# Reading a minibinder's interface with YigI

Our target was YigI, a medium/long-chain acyl-CoA thioesterase from Pseudomonadota. The site lay across its strands and neighbouring loops, where hydrophobic side chains mixed with charged ones.

The target's sequence: MSDSNGISRERLEQALAHSTFAQLLGAELLEFAPGRVSLQVPSRPDLCQHHGYLHGAVVGFMVDSGCAWAAASMVGDVVTSEYKLNLLAPALGERLLCRAEVLKAGQRQAVCRADVFAVKDGQEKLVATGLATIARV

We began with a 70-residue, two-helix minibinder: VSDEERDDDDFVAAVRQLHEQFERRKARALAKGGGELSDEEARALSDQHERDLERLAREFDEMEARRRAQ

Structure prediction before any mutation:
Amino acid sequence: MSDSNGISRERLEQALAHSTFAQLLGAELLEFAPGRVSLQVPSRPDLCQHHGYLHGAVVGFMVDSGCAWAAASMVGDVVTSEYKLNLLAPALGERLLCRAEVLKAGQRQAVCRADVFAVKDGQEKLVATGLATIARV
Amino acid sequence: VSDEERDDDDFVAAVRQLHEQFERRKARALAKGGGELSDEEARALSDQHERDLERLAREFDEMEARRRAQ
Repeated sequence: MSDSNGISRERLEQALAHSTFAQLLGAELLEFAPGRVSLQVPSRPDLCQHHGYLHGAVVGFMVDSGCAWAAASMVGDVVTSEYKLNLLAPALGERLLCRAEVLKAGQRQAVCRADVFAVKDGQEKLVATGLATIARV
Repeated sequence: VSDEERDDDDFVAAVRQLHEQFERRKARALAKGGGELSDEEARALSDQHERDLERLAREFDEMEARRRAQ
């Protein structure tokens, strides 16, 4: 696997230790490989909207960050240029799980996709899918 | 703008078209289901979208490989 320009898991974990927003959400990096990452955010009352579903903004964070982290694992320093969400079901569960991967890494940008699942009683329910364009810096 | 930069832009544009197609499929499914998607419908939409995206990425990779071989 090519990792000549990509960041290491250890470097990403160090960046997360300094990210107060990721800490606020309780975001946790799970799987890490070049071009493929997963992360989770636990459900807490302060992250939920009135009906007990996790806010769509938390879903957005997971797509944005998951795609950026997947891209960074292949190409190094990046910034998100755009992302899009397709919300498919209410985010009701014990935690959200995001799996993100690079579809194609180009000269100046990578395109990534991500799926977000609500996890309850060991079962994963797809609640969103997203796309992102991630630019090299 | 180099050929590589143009390829990047063309890929992003094609991905945007697939995103719009997914939105249309989702809208049709929601209309048939009274405003909600079953788990089965959501998985089917996502699986088709993933297949389309992977095919697109392969097509671009193959086009680029053919150029390098010439």

Every structure and outcome here was a model's prediction, untested by experiment. Each mutant was built on the running best, and only an improvement was carried forward. Edited residues always belonged to the binder, and their contact partners to the target.

## Around the target's Lys104

We start with Phe11Arg, in helix 1, where phenylalanine rested against the target's Lys104 and Val111. This mutant was likely a far poorer binder than the running best. The model could not place it reliably, so we can only infer that a positive charge suited neither the greasy valine nor the positive lysine.

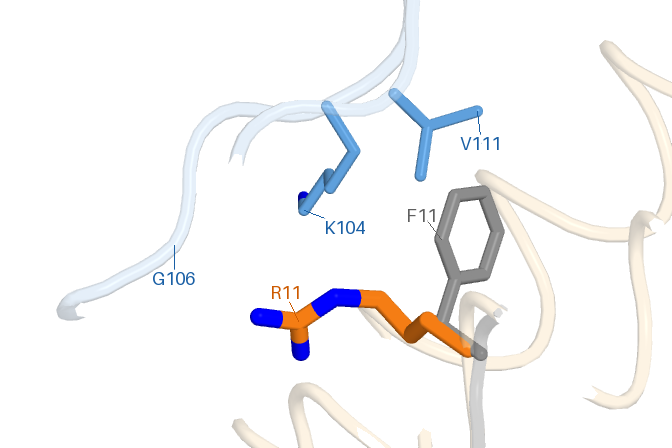
Phe11Arg beside the target's Lys104, Gly106 and Val111, with the old side chain gray, the new one orange and target residues blue. In every panel, a dashed line is a polar contact in that particular model; the text counts only contacts that most of the models share.

Phe60Gln replaced a helix 2 ring that also lay against Lys104. Versus the running best, it was predicted to bind worse. Glutamine still reached the lysine, but probably covered its hydrocarbon stem less well.

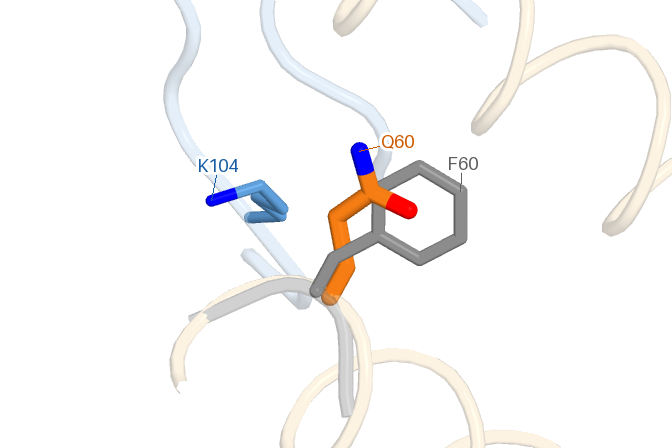
Phe60Gln with the target's Lys104.

Would another hydrophobic residue serve against Lys104? Upon Phe60Ile, the complex was predicted to form far less readily. Isoleucine kept the contact, though the binder's Asp8 lost touch with the target's Gln109. Together, these two mutants suggested that the flat aromatic ring mattered more than greasiness alone.

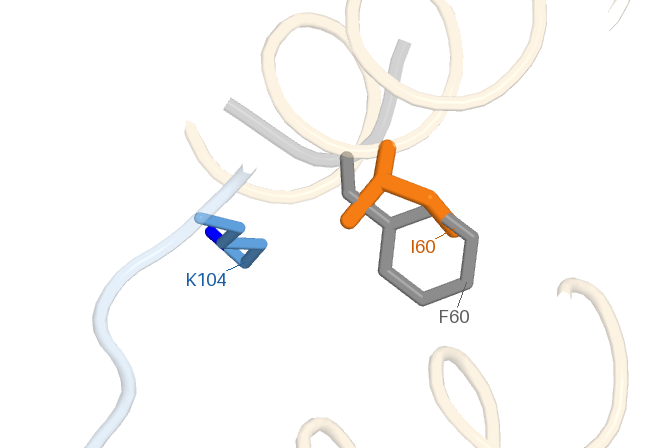
Phe60Ile with the target's Lys104.

## Along helix 2 and its surroundings

Glu50Arg reversed a charge in helix 2. The glutamate had formed a salt bridge with the target's Arg113 while sitting near the negative Glu101. This was likely a better binder, and it became the running best. Arginine lay against Arg113 despite their like charges, and the binder's Ala42 gained contact with the target's Leu88. Arginines can stack, and relieving the repulsion from Glu101 may have helped too.

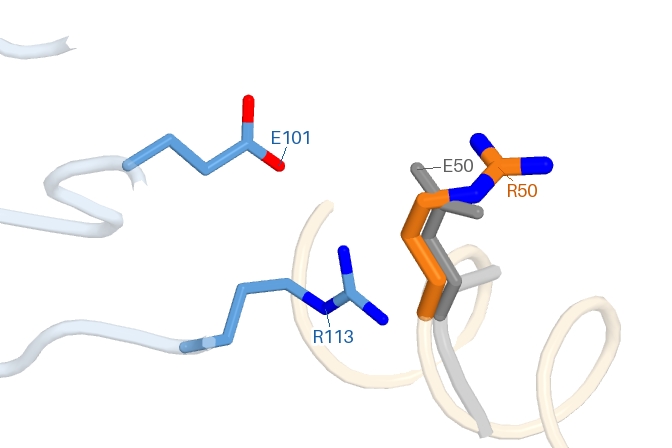
Glu50Arg with the target's Glu101 and Arg113.

Asp39Glu and Ala57Gly came together in helix 2, where aspartate had a salt bridge to the target's Lys125 and alanine grazed Leu103 and Lys104. Versus the running best, the pair was expected to bind worse. Glutamate touched Lys125 without the bridge, and glycine made no lasting contact. Glycine may also have loosened the helix, but we could not separate the edits.

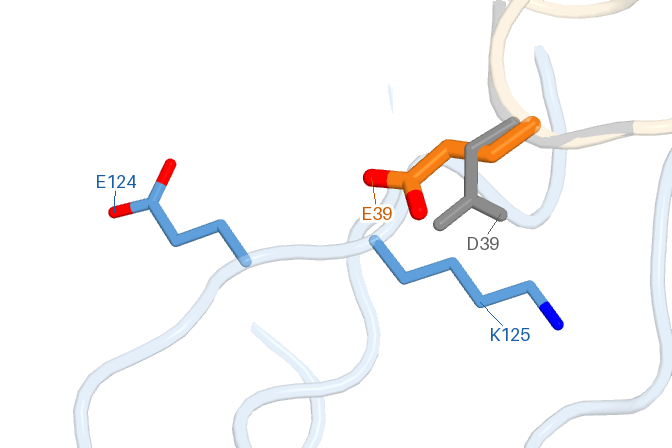
Asp39Glu with the target's Glu124 and Lys125.

Asp9Ser, in helix 1, was paired with Glu64Asp, in helix 2. The former site brushed the target's Gln109, and the latter formed a salt bridge with Lys104. Upon these edits, the modelled complex formed less readily. Serine fell out of contact and the binder's Ala42 left Leu88, yet the salt bridge survived. Neither edit could be singled out.

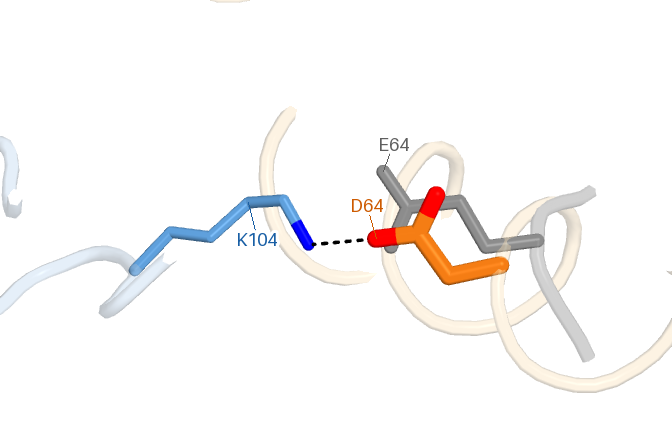
Glu64Asp with the target's Lys104.

Glu54His removed another helix 2 acid close to the target's Glu101. The mutant was likely on par with the running best. Histidine hydrogen-bonded to Glu101 and touched Leu103, but this tidier chemistry brought no evident gain.

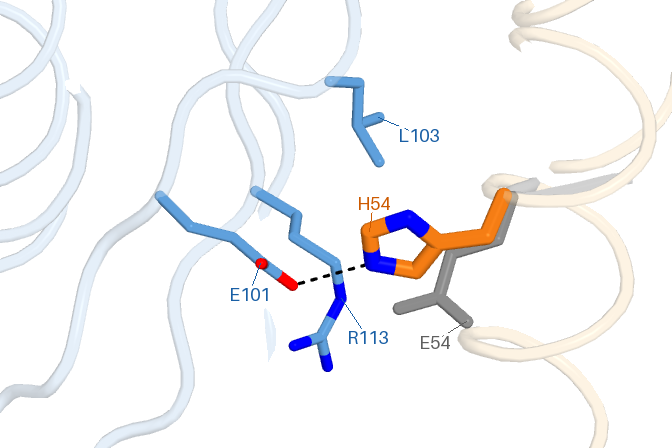
Glu54His with the target's Glu101, Leu103 and Arg113.

## Around the target's Leu88 and Thr129

Lys26Thr shortened a helix 1 side chain that touched the target's Leu88 and hydrogen-bonded to Asn86 and the Leu87 backbone. Versus the running best, it was predicted to bind equally well. Threonine kept only the Leu88 contact. Other contacts shifted, and gains such as the binder's His19 bonding to Asn86 perhaps offset the losses.

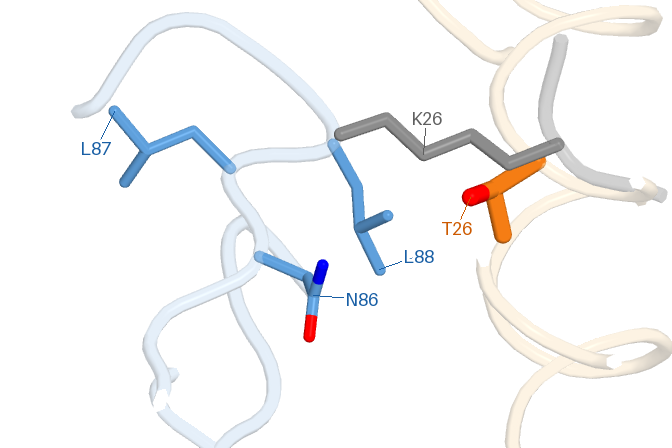
Lys26Thr with the target's Asn86, Leu87 and Leu88.

Next came Asp39Gln with Ser46Val, in helix 2. Aspartate had its bridge to Lys125, while serine skimmed the target's Arg113, Asp115, Leu126 and Thr129. Upon these edits, the complex was predicted to form more readily, and both entered the running best. Glutamine gave up the bridge but lay along Lys125 and Leu126, hydrogen-bonding to the latter's backbone. Valine settled against Leu126 and Thr129, plausibly a good home for its methyl groups. Either edit, or both, could have been responsible.

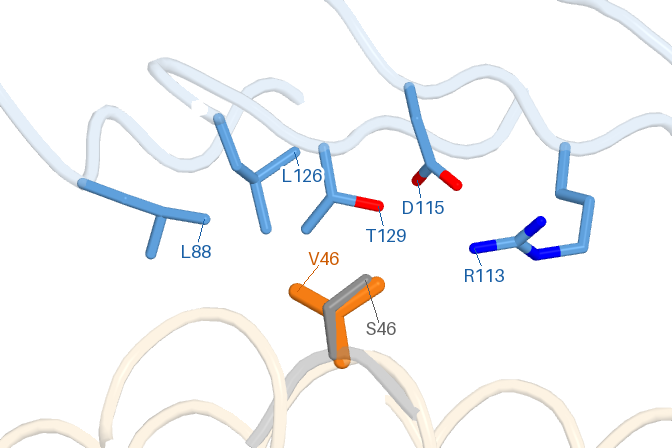
Ser46Val with the target's Leu88, Arg113, Asp115, Leu126 and Thr129.

Phe22Leu removed a helix 1 ring that contacted the target's Asn86, Leu88 and Thr129. This binder was likely on par with the running best. Leucine held only Asn86, but the binder's Ala42 regained Leu88, which it had lost with the previous edits, and His19 reached the target's Leu131. Such adjustments may have compensated.

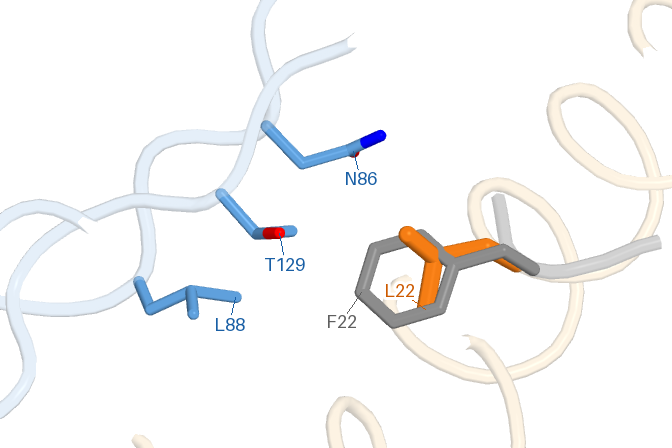
Phe22Leu with the target's Asn86, Leu88 and Thr129.

## The far end of helix 2

Ala57Leu and Glu64Asn changed the alanine grazing Leu103 and Lys104 and the glutamate bridged to Lys104. Versus the running best, the pair was computed to bind worse. Leucine met Lys104, asparagine held nothing consistently, and the binder's Phe60 and Asp61 both lost their hold on that lysine. Leucine may have crowded them out, though it was never tried alone.

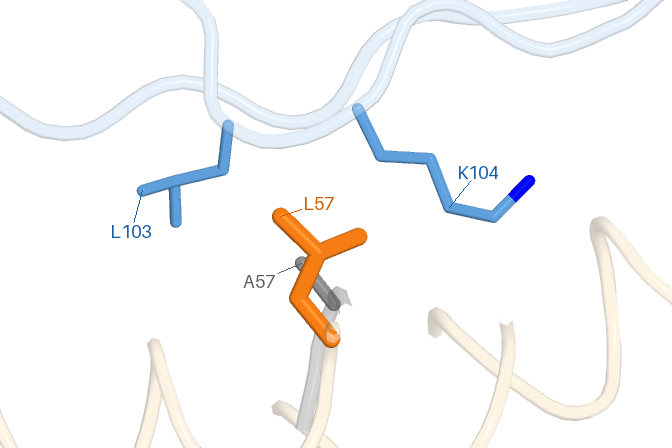
Ala57Leu with the target's Leu103 and Lys104.

Glu64Gly took away the side chain behind that same salt bridge to Lys104. Upon this edit, the modelled complex formed as readily as the running best's. Glycine made no lasting contact, so the bridge seemed dispensable, and its loss alone was unlikely to explain the previous mutant.

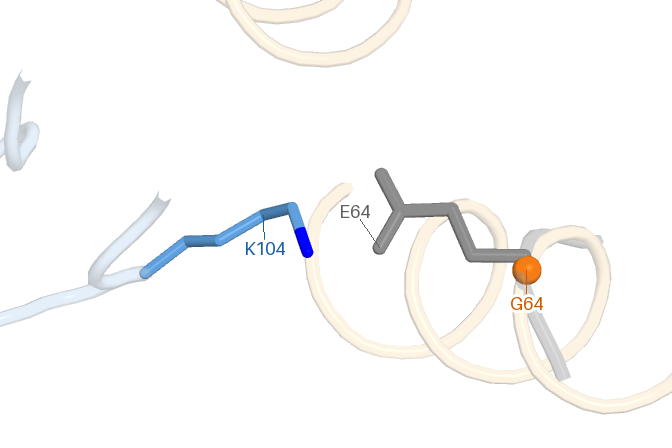
Glu64Gly with the target's Lys104.

## The middle of helix 1, and the Leu103–Lys104 patch

Val12Thr and His19Trp both lay in helix 1. Valine lightly touched the target's Gln109, Val111 and Thr133, and histidine rested on Lys84. The double mutant was likely on par with the running best. Threonine hydrogen-bonded to Gln109, and tryptophan spread across Lys84 to Asn86 and Thr129 to Leu131, while the binder's Phe22 lost Leu88. The contacts did not explain why so much added surface earned nothing.

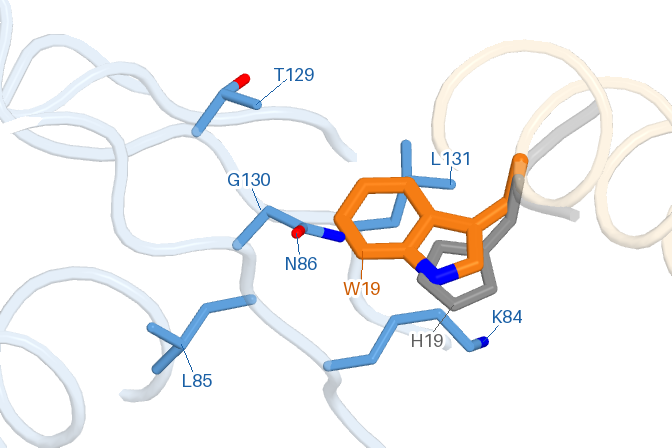
His19Trp with the target's Lys84, Leu85, Asn86, Thr129, Gly130 and Leu131.

Asp61Tyr replaced another helix 2 acid bridged to Lys104. Versus the running best, it was expected to bind equally well. Tyrosine leaned on the lysine and hydrogen-bonded to the target's Ala105 backbone, apparently a fair exchange.

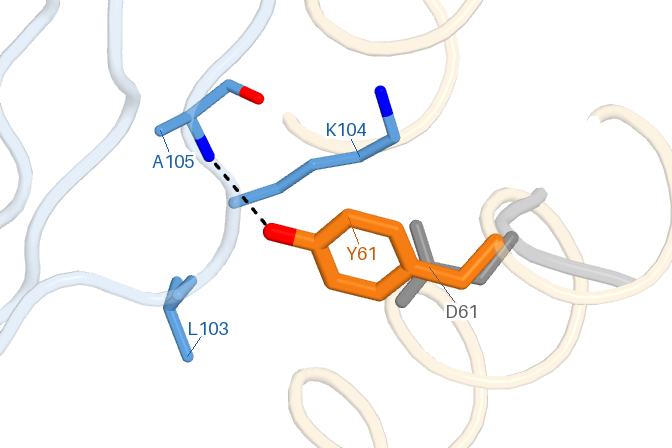
Asp61Tyr with the target's Leu103, Lys104 and Ala105.

Ala57Val returned us to the alanine at the edge of Leu103 and Lys104. Upon this edit, the complex was predicted to form as readily as before. Valine made contact with Leu103, a hydrophobic match that was perhaps too small to matter.

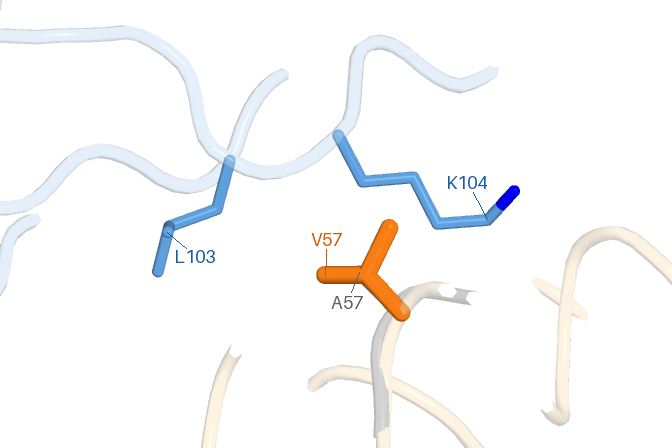
Ala57Val with the target's Leu103 and Lys104.

His19Gln changed the helix 1 histidine lying on Lys84. This mutant was likely on par with the running best. Glutamine touched Lys84 and the target's Leu131. Salt bridges appeared from the binder's Arg16 to Glu82 and Glu23 to Lys84, while its Phe22 lost Leu88 and its Lys26 lost the bond to Asn86. These changes may have cancelled.

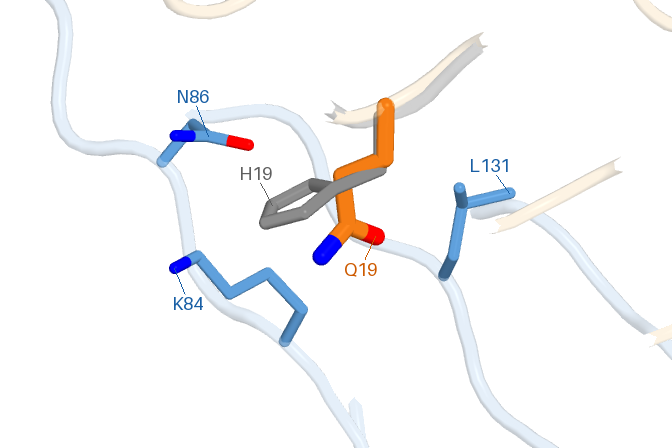
His19Gln with the target's Lys84, Asn86 and Leu131.

Ala57Gln put a longer, polar side chain where alanine skimmed Leu103 and Lys104. Versus the running best, it was predicted to bind equally well. Glutamine reached Lys104 without dislodging the binder's Phe60 or Asp61, so size alone seemed no obstacle here.

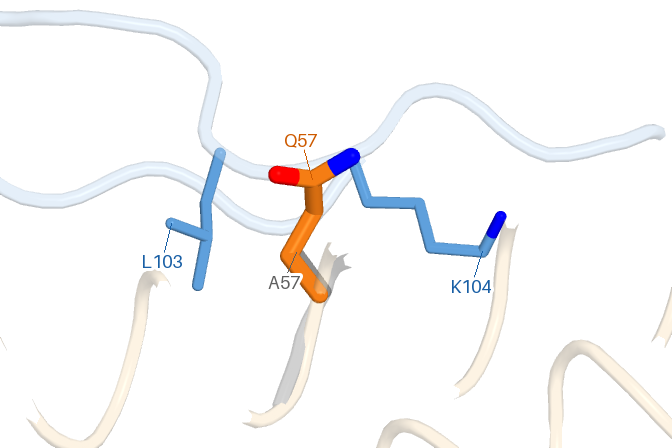
Ala57Gln with the target's Leu103 and Lys104.

Asp61Glu lengthened the acid bridged to Lys104. Upon this edit, the modelled complex formed as readily as the running best's. Glutamate touched the lysine without a salt bridge, and the binder's Phe22 slipped off Leu88. As with tyrosine, the bridge appeared unnecessary.

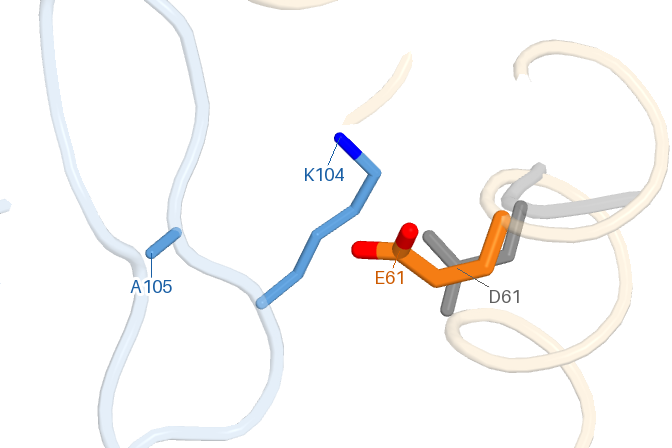
Asp61Glu with the target's Lys104 and Ala105.

## What the target wanted

The best design overall carried Glu50Arg, Asp39Gln and Ser46Val. It was predicted to bind better than the start, with a confidently modelled interface.

Its sequence: VSDEERDDDDFVAAVRQLHEQFERRKARALAKGGGELSQEEARALVDQHRRDLERLAREFDEMEARRRAQ

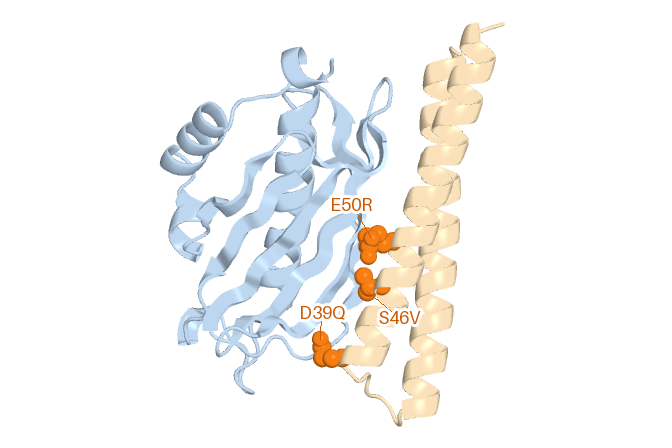
The whole final complex, with the target pale blue, the binder pale orange and side chains that differ from the start as orange spheres.

So what did the predictions favor? First, they favored keeping the binder's Phe11 and Phe60 against the target's Lys104, with Phe11 also covering Val111. They favored arginine over glutamate at binder position 50, near the target's Glu101 and Arg113. And they favored, as a pair, glutamine at 39 to bond with the Leu126 backbone and valine at 46 to meet Leu126 and Thr129. The binder's Asp8, bonded to the backbone of the target's Gln107 and Arg108, and its Leu53, against Leu103 and Leu131, also formed part of the interface but were never varied.

Binder positions 19, 22, 26, 54, 57, 61 and 64 each tolerated at least one substitution. Extra contacts there brought no predicted gain, and either salt bridge to Lys104 could go on its own.

The things to avoid were arginine at 11, glutamine or isoleucine at 60, and the three unfavorable pairs: Asp39Glu with Ala57Gly, Asp9Ser with Glu64Asp, and Ala57Leu with Glu64Asn. Overall, the predictions favored well-placed aromatic rings over any single salt bridge tested.